Nanobody mutations against a fungal cytochrome b5 heme-binding domain-containing protein

The target is a fungal cytochrome b5 heme-binding domain-containing protein: MMEPTTKPTHPPKDDPISVDDLKQFDGSDESKPVYVAVKGDIFDVSPKREMYAPGKGYHIFAGKDGSRGLGMSSLKPEDAVSDYSTLDDKQLKVLNDWHAYYTKRYNIVGKVVQS

The starting nanobody, numbered sequentially along its chain: QVQLVESGGALVQPGGSLRLSCAASGFTSELYIMRWYRQAPGKEREWVATIMFEGIPKAYEDSVKGRFTISRDDARNTVYLQMNSLKPEDTAVYYCAKESYNDVTGKYYDSWGQGTQVTVSS

Predicted starting complex, target first:
Amino acid sequence: MMEPTTKPTHPPKDDPISVDDLKQFDGSDESKPVYVAVKGDIFDVSPKREMYAPGKGYHIFAGKDGSRGLGMSSLKPEDAVSDYSTLDDKQLKVLNDWHAYYTKRYNIVGKVVQS
Amino acid sequence: QVQLVESGGALVQPGGSLRLSCAASGFTSELYIMRWYRQAPGKEREWVATIMFEGIPKAYEDSVKGRFTISRDDARNTVYLQMNSLKPEDTAVYYCAKESYNDVTGKYYDSWGQGTQVTVSS
Repeated sequence: MMEPTTKPTHPPKDDPISVDDLKQFDGSDESKPVYVAVKGDIFDVSPKREMYAPGKGYHIFAGKDGSRGLGMSSLKPEDAVSDYSTLDDKQLKVLNDWHAYYTKRYNIVGKVVQS
Repeated sequence: QVQLVESGGALVQPGGSLRLSCAASGFTSELYIMRWYRQAPGKEREWVATIMFEGIPKAYEDSVKGRFTISRDDARNTVYLQMNSLKPEDTAVYYCAKESYNDVTGKYYDSWGQGTQVTVSS
């Protein structure tokens, strides 16, 4: 299996980015980065834009915090929501593994805030 | 479309190891979620393990955790299931499956392999 070669280029940032502002980073606008939020941390996944653009398999996670869906290993849009309180221990482990994976490969550019 | 072919099933003694392969061909650019399932005689098909493309987060059914490892080689479009410390209760036909979702059509897709027989007997 070929491993991704991307790595973070700076320490994690904690700039607040609202749920509404986050939506503009969903890969639809090629002049903007692509962001995915996991457990409230916002990752710049632009190095792998081809996976997150409209019509691509991971697009349902772009521009939002879809943590429940990641924990469920689900590509269903209704599962791509931020409230992961419904996950069982196995699913929460999967979600945490996603967070660790993203942390090793992408910059954390901020944190999701409400309104 | 994608076609999935499992291989590597065999007869082994308890405590033995096997490596199953699931080779994909066709539209392999859509292998976002790959899973292994198994079906023992007289039982319903049960989930065993999951791996996602570009992520290495893996999930396992409790009874196989620590003994089985799912992996993938994206250059060869192949998913593996390394099975160690095999037990008689692992006897089953093992299937790989591909799942995808197309947000333009709103459709969810499943594809299944034909299965490969694993038998663990004393």

Nothing here comes from a binding experiment; structures and outcomes are all predictions.

The first design is S29F+E30D+D103F+T105S. Of these binder residues, only D103 has a steady contact, a hydrogen bond to the backbone of target G55. The design ranks lower than the start and cannot be placed reliably on the target. Phenylalanine cannot make that bond, though the other mutations may also contribute.

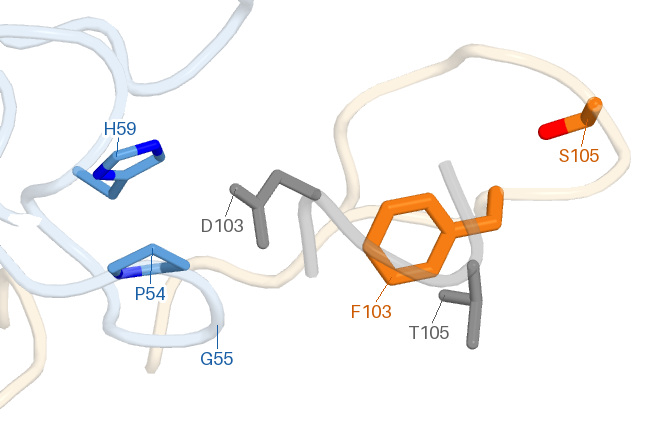
D103F+T105S overlaid on the earlier pose, with old side chains gray, new ones orange and target P54, G55 and H59 blue. Dashes in these pictures mark polar contacts in a single prediction; the discussion ignores those that don't recur across predictions.

M52V+G55F+Y101M changes binder M52, which lies against target Y58, S73 and W98, and binder Y101, which meets target I60, L75 and P77. The glycine has no stable partner. Predicted binding is reduced, and the binding geometry is uncertain. Valine may be too short to replace methionine among the target's aromatic rings.

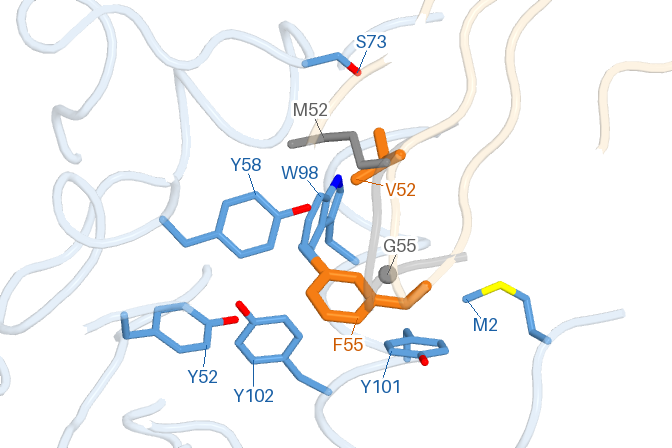
M52V+G55F near target Y58, S73, W98 and Y101.

M52T+F53V+P57M+K58H falls entirely in CDR2. Beside M52, binder F53 touches target M51 and makes a backbone hydrogen bond to target Y58. Binder P57 rests on target D97 and W98, while K58 grazes target V94 and D97. This design ranks lower and has no dependable pose, possibly because the loop loses both hydrophobic bulk and proline's rigidity.

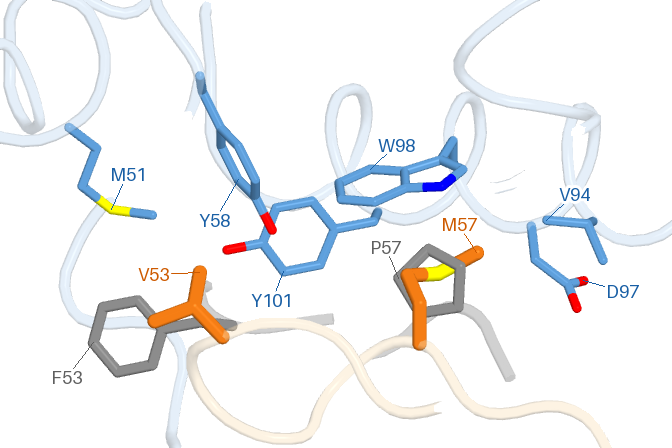
P57M+F53V with target M51, Y58, D97 and W98.

P57M+Y101K replaces the same proline and the CDR3 tyrosine that covers target I60, L75 and P77. The pair is predicted to be damaging. The model settles on no clear arrangement, but a charged lysine would plausibly suit that nonpolar patch poorly.

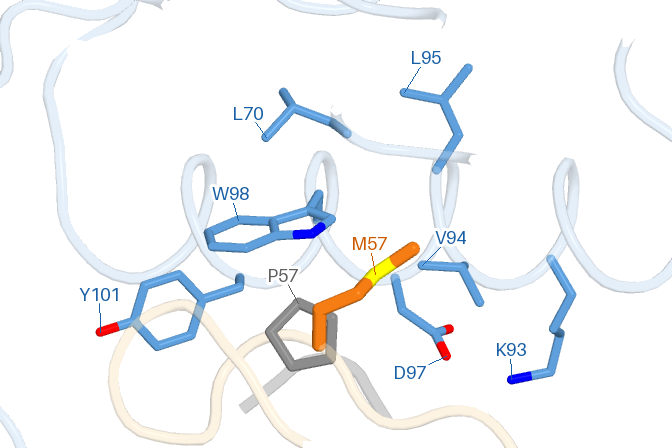
P57M overlaid on the earlier pose, near target V94, D97 and W98.

In E54T+I56V+V104L+Y108R, the outgoing E54 forms a salt bridge with target K48, I56 contacts target Y101, V104 brushes target G55, and Y108 lies along target K76. By the model, the variant is less likely to bind, and its placement is unresolved. Arginine beside a target lysine could be repulsive. The starting sequence remains the best design so far.

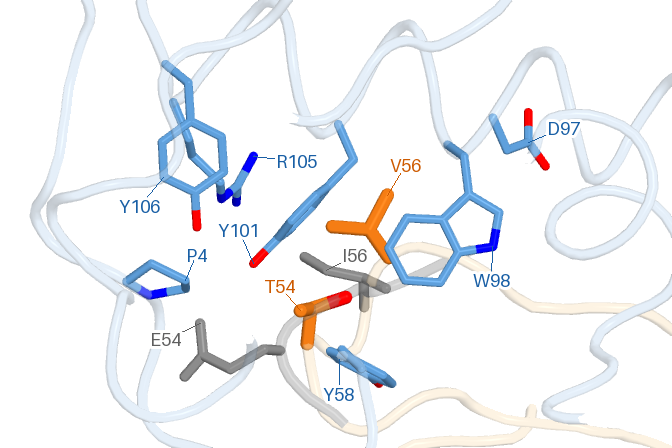
E54T+I56V overlaid on the earlier pose, near target Y58, Y101 and R105.

L31A+I56G shortens binder L31, which has no lasting contact, and removes the side chain resting on target Y101. The modelled interaction gets stronger, and both mutations are kept. Binder A31 now meets target Y58, while G56 only skims target Y101. Binder M52 gains a backbone hydrogen bond to target Y58 and contact with target F61, and binder I33 reaches target S74. Smaller residues may let the loops seat more closely, outweighing the lost salt bridge to target K48 and the lost packing of binder Y32 against target G57 and Y58.

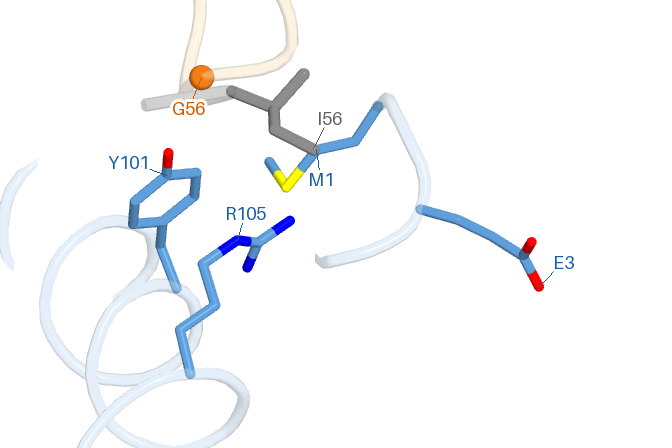
I56G beside target Y101 and R105.

I33V trims a CDR1 residue that sits against target S74 and L75. Predicted binding is improved, making this the best design so far. Valine keeps target L75 and trades S74 for S73. As the only mutation it earns the credit, probably because a smaller branched side chain fits this stretch more comfortably.

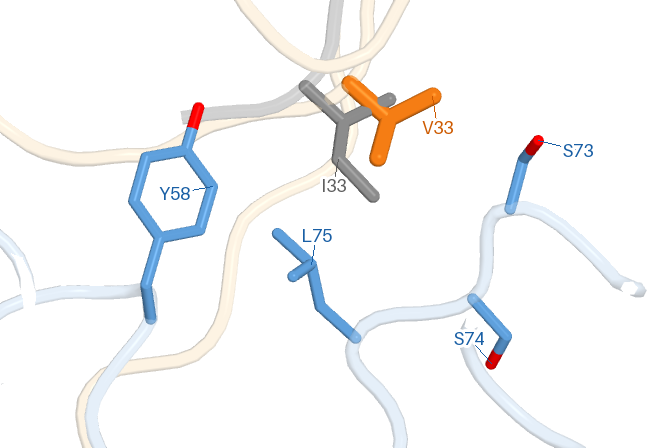
I33V with target S73, S74 and L75.

S29F, now alone, changes a CDR1 serine with no steady hold on the target. The design ranks far lower. Phenylalanine finds no partner either, but the pose shifts: binder A31 leaves target G57 and Y58, and binder Y101 leaves target I60. New contacts from binder Y32, V33 and E99 do not compensate. The ring may act indirectly by disturbing the loop.

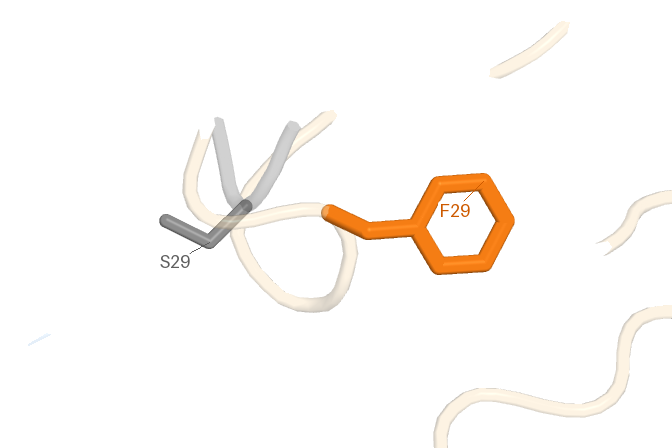
S29F, with no target residue near enough to draw.

M52H replaces the methionine now nestled among target Y58, F61, S73, L75 and W98. The modelled interaction gets weaker. Histidine hydrogen-bonds to target Y58 but misses F61 and L75, and binder F53 loses target W98 and Y101. A flexible, nonpolar chain seems to fill this site better than a polar ring.

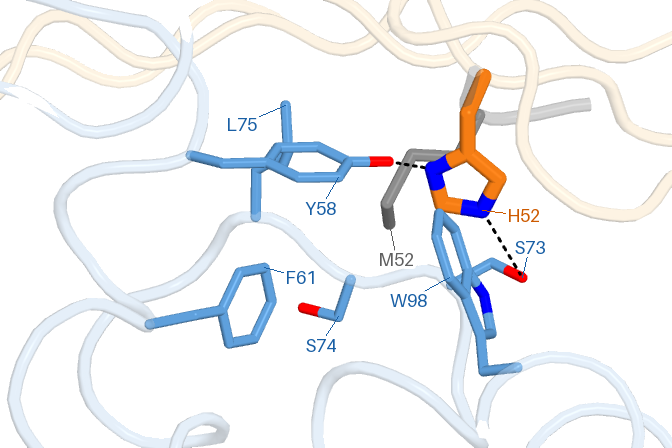
M52H among target Y58, F61, S73, L75 and W98.

E30S removes a CDR1 charge that only just reaches target G55. Predicted binding is essentially unchanged, and the mutation is not kept. Serine stays at the fringe of target G55, K56 and G57, which suggests that neither side chain contributes much.

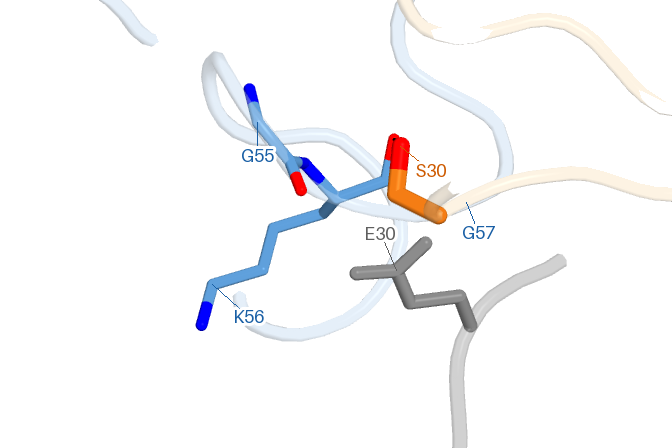
E30S near target G55, K56 and G57.

A31L+D103Y restores leucine where alanine meets target G57 and Y58, and replaces the aspartate that bonds to target G55 and touches H59. The design ranks lower. Leucine adds target L75, and the new tyrosine lies on target H59 and I60 without the hydrogen bond, while binder Y101 loses target I60. Leucine may hinder close seating, but the two effects are not separated.

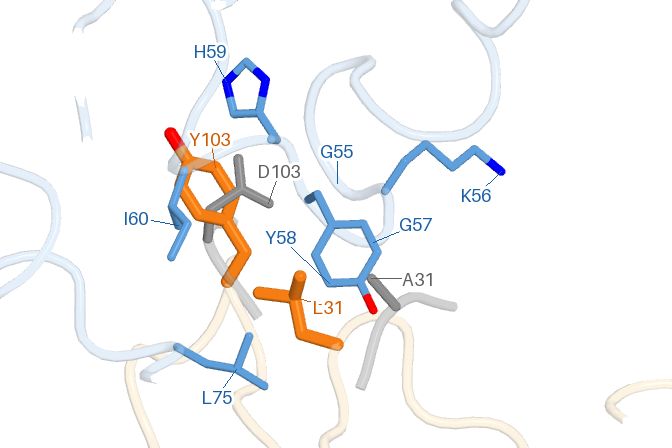
A31L+D103Y with target G57, Y58, H59, I60 and L75.

E30S+M34S+D103Y+D110E makes the same exchange beside target G55 and H59 while keeping binder A31. Binder E30 is peripheral, and M34 and D110 have no regular target contact. The set is predicted to be advantageous and is carried forward. Binder Y103 now hydrogen-bonds to the backbone of target G57 and I60 and lies against G57, H59 and I60. Binder M52 adds target S74, while binder Y101 again gives up target I60. A tyrosine that both packs and bonds is a plausible source of the gain, though it is not tested alone.

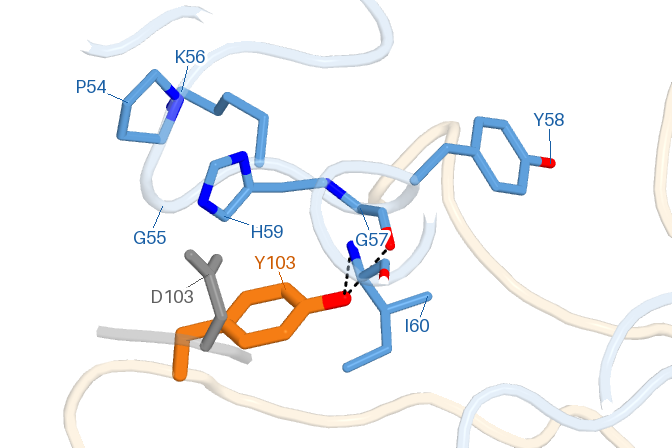
D103Y against target G57, H59 and I60.

M52N+P57Q alters the methionine between target Y58, F61 and W98 and the proline on target D97, W98 and Y101. Predicted binding is sharply reduced, and no trustworthy complex emerges. Polar amides are probably costly to bury against this largely aromatic surface.

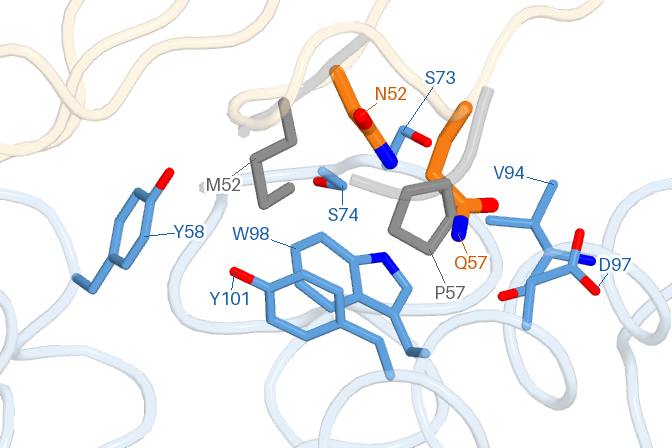
M52N+P57Q near target Y58, S73, D97 and W98.

F53A+P57V+E99W changes that proline, the ring contacting target M51, Y58, W98 and Y101, and a glutamate at the edge of target L75. It ranks lower than the best design so far. Alanine scarcely reaches target Y58 and W98, valine retains target D97 and W98, and tryptophan finds target K76. Binder Y103 also loses its bond to target I60. Removing the ring at position 53 likely costs more than the tryptophan returns.

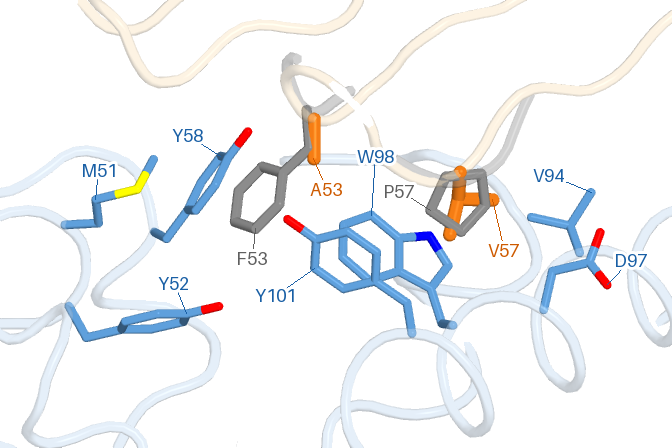
F53A+P57V with target M51, Y58, D97, W98 and Y101.

R35H replaces the binder arginine that hydrogen-bonds to the backbone of target S73. The modelled interaction gets much weaker. Histidine makes no sustained contact, and binder Y103 stops packing against target G57. Histidine is presumably too short to supply an important anchoring bond.

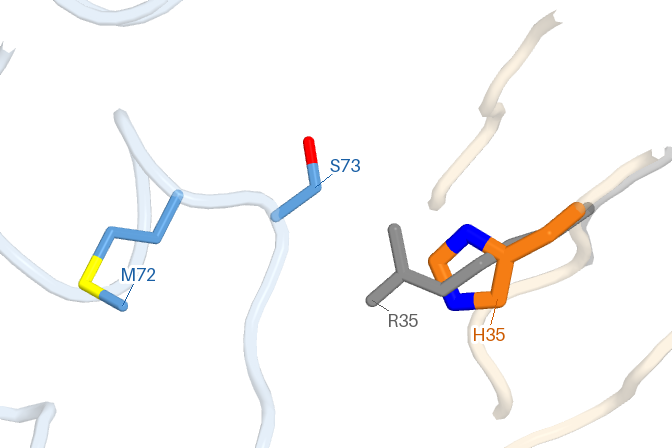
R35H beside target M72 and S73.

P57Q+Y101F+Y103K+Y108R changes the proline on target W98 and the CDR3 tyrosines that contact, in order, target L75 and P77, the G57 to I60 segment, and K76. By the model, this design is far less likely to bind. Its contacts cannot be assigned with confidence, but exchanging aromatic rings for positive charges near target lysines may be unfavorable.

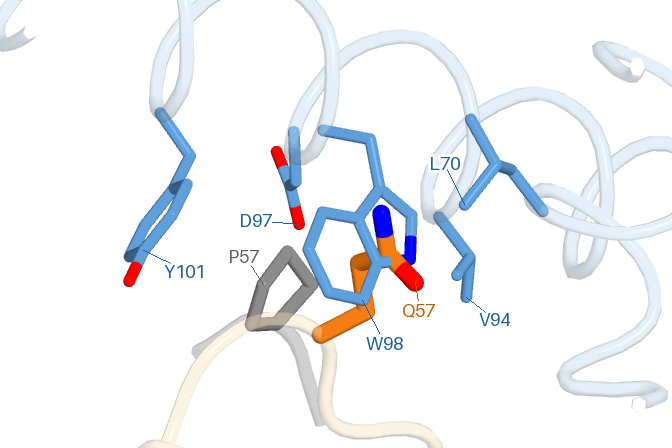
P57Q overlaid on the earlier pose, near target D97, W98 and Y101.

M52F+Y103D+V104R+Y108W alters the methionine in the aromatic site, the tyrosine bonded to target G57 and I60, a valine with no fixed partner, and the tyrosine on target K76. Predicted binding is reduced. Binder F52 keeps its backbone bond but loses packing with target Y58, S74 and L75. Aspartate returns to target G55 and H59, binder Y101 regains target I60, and tryptophan holds target K76. Sparser packing at binder positions 52 and 103 may explain the drop.

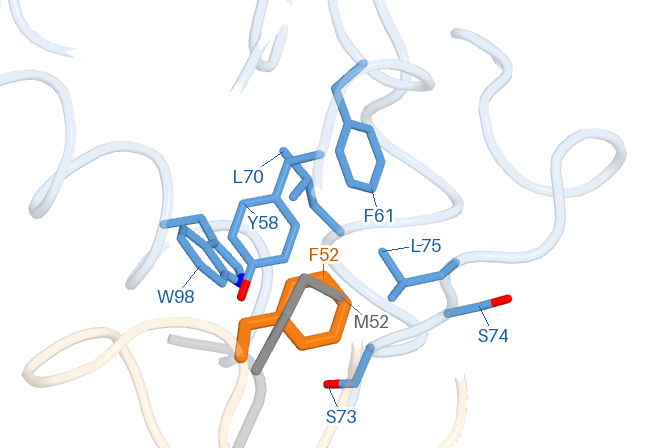
M52F among target Y58, F61, S73 and W98.

F53Y+E99G+V104S adds a hydroxyl to the ring against target M51, Y58, W98 and Y101, removes the glutamate grazing target L75, and replaces the uninvolved valine. The design ranks higher and is kept. Tyrosine has the same partners, glycine and serine contribute little direct contact, and binder M52 loses packing with target Y58 and S74. The contacts do not explain the gain.

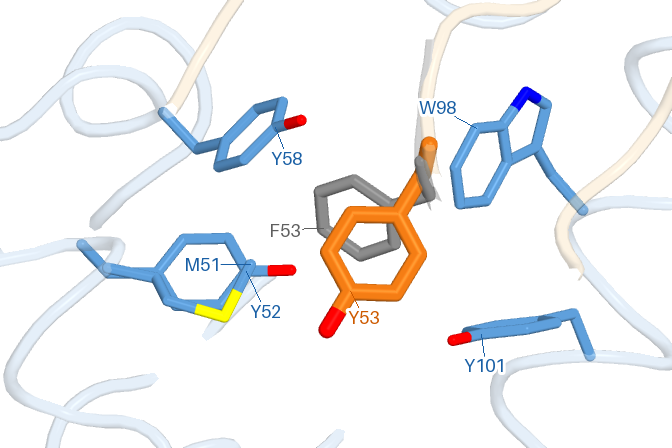
F53Y with target M51, Y58, W98 and Y101.

The best design overall carries E30S+L31A+I33V+M34S+F53Y+I56G+E99G+D103Y+V104S+D110E, ranks far higher than the start and has a confidently predicted interface: QVQLVESGGALVQPGGSLRLSCAASGFTSSAYVSRWYRQAPGKEREWVATIMYEGGPKAYEDSVKGRFTISRDDARNTVYLQMNSLKPEDTAVYYCAKGSYNYSTGKYYESWGQGTQVTVSS

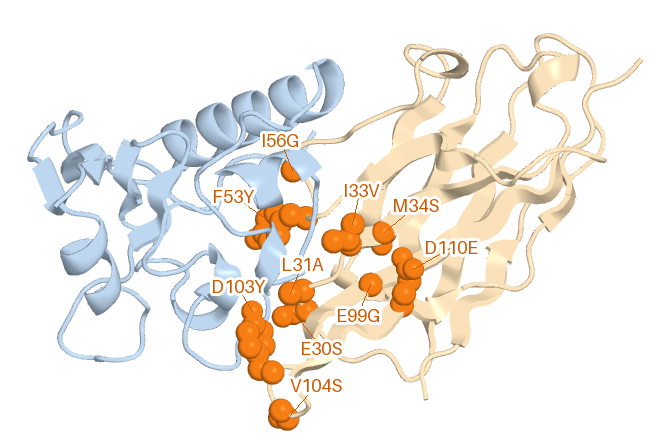
The final complex, with the target pale blue, the binder pale orange and mutated side chains as orange spheres.

Against this target, the predictions favor a largely hydrophobic CDR2: methionine at 52 for target F61, S73, L75 and W98, an aromatic ring at 53 for target M51, Y58, W98 and Y101, and proline at 57 for target D97 and W98, although that proline is never mutated alone. They also favor side chains that reach the target backbone, with arginine at 35 bonding to S73 and, in the company of binder A31, tyrosine at 103 bonding to I60. Binder Y101 and Y108 cover target L75 to P77, while framework W47, Y60 and D62 engage target K90, the last through a salt bridge.

Small residues are preferred at binder 31 and 56, judged as a pair, and valine over isoleucine at 33. The predictions argue against phenylalanine at 29, histidine at 35 or 52, and combinations that put polar side chains at 52 and 57 or strip the contacting rings from CDR2 and CDR3.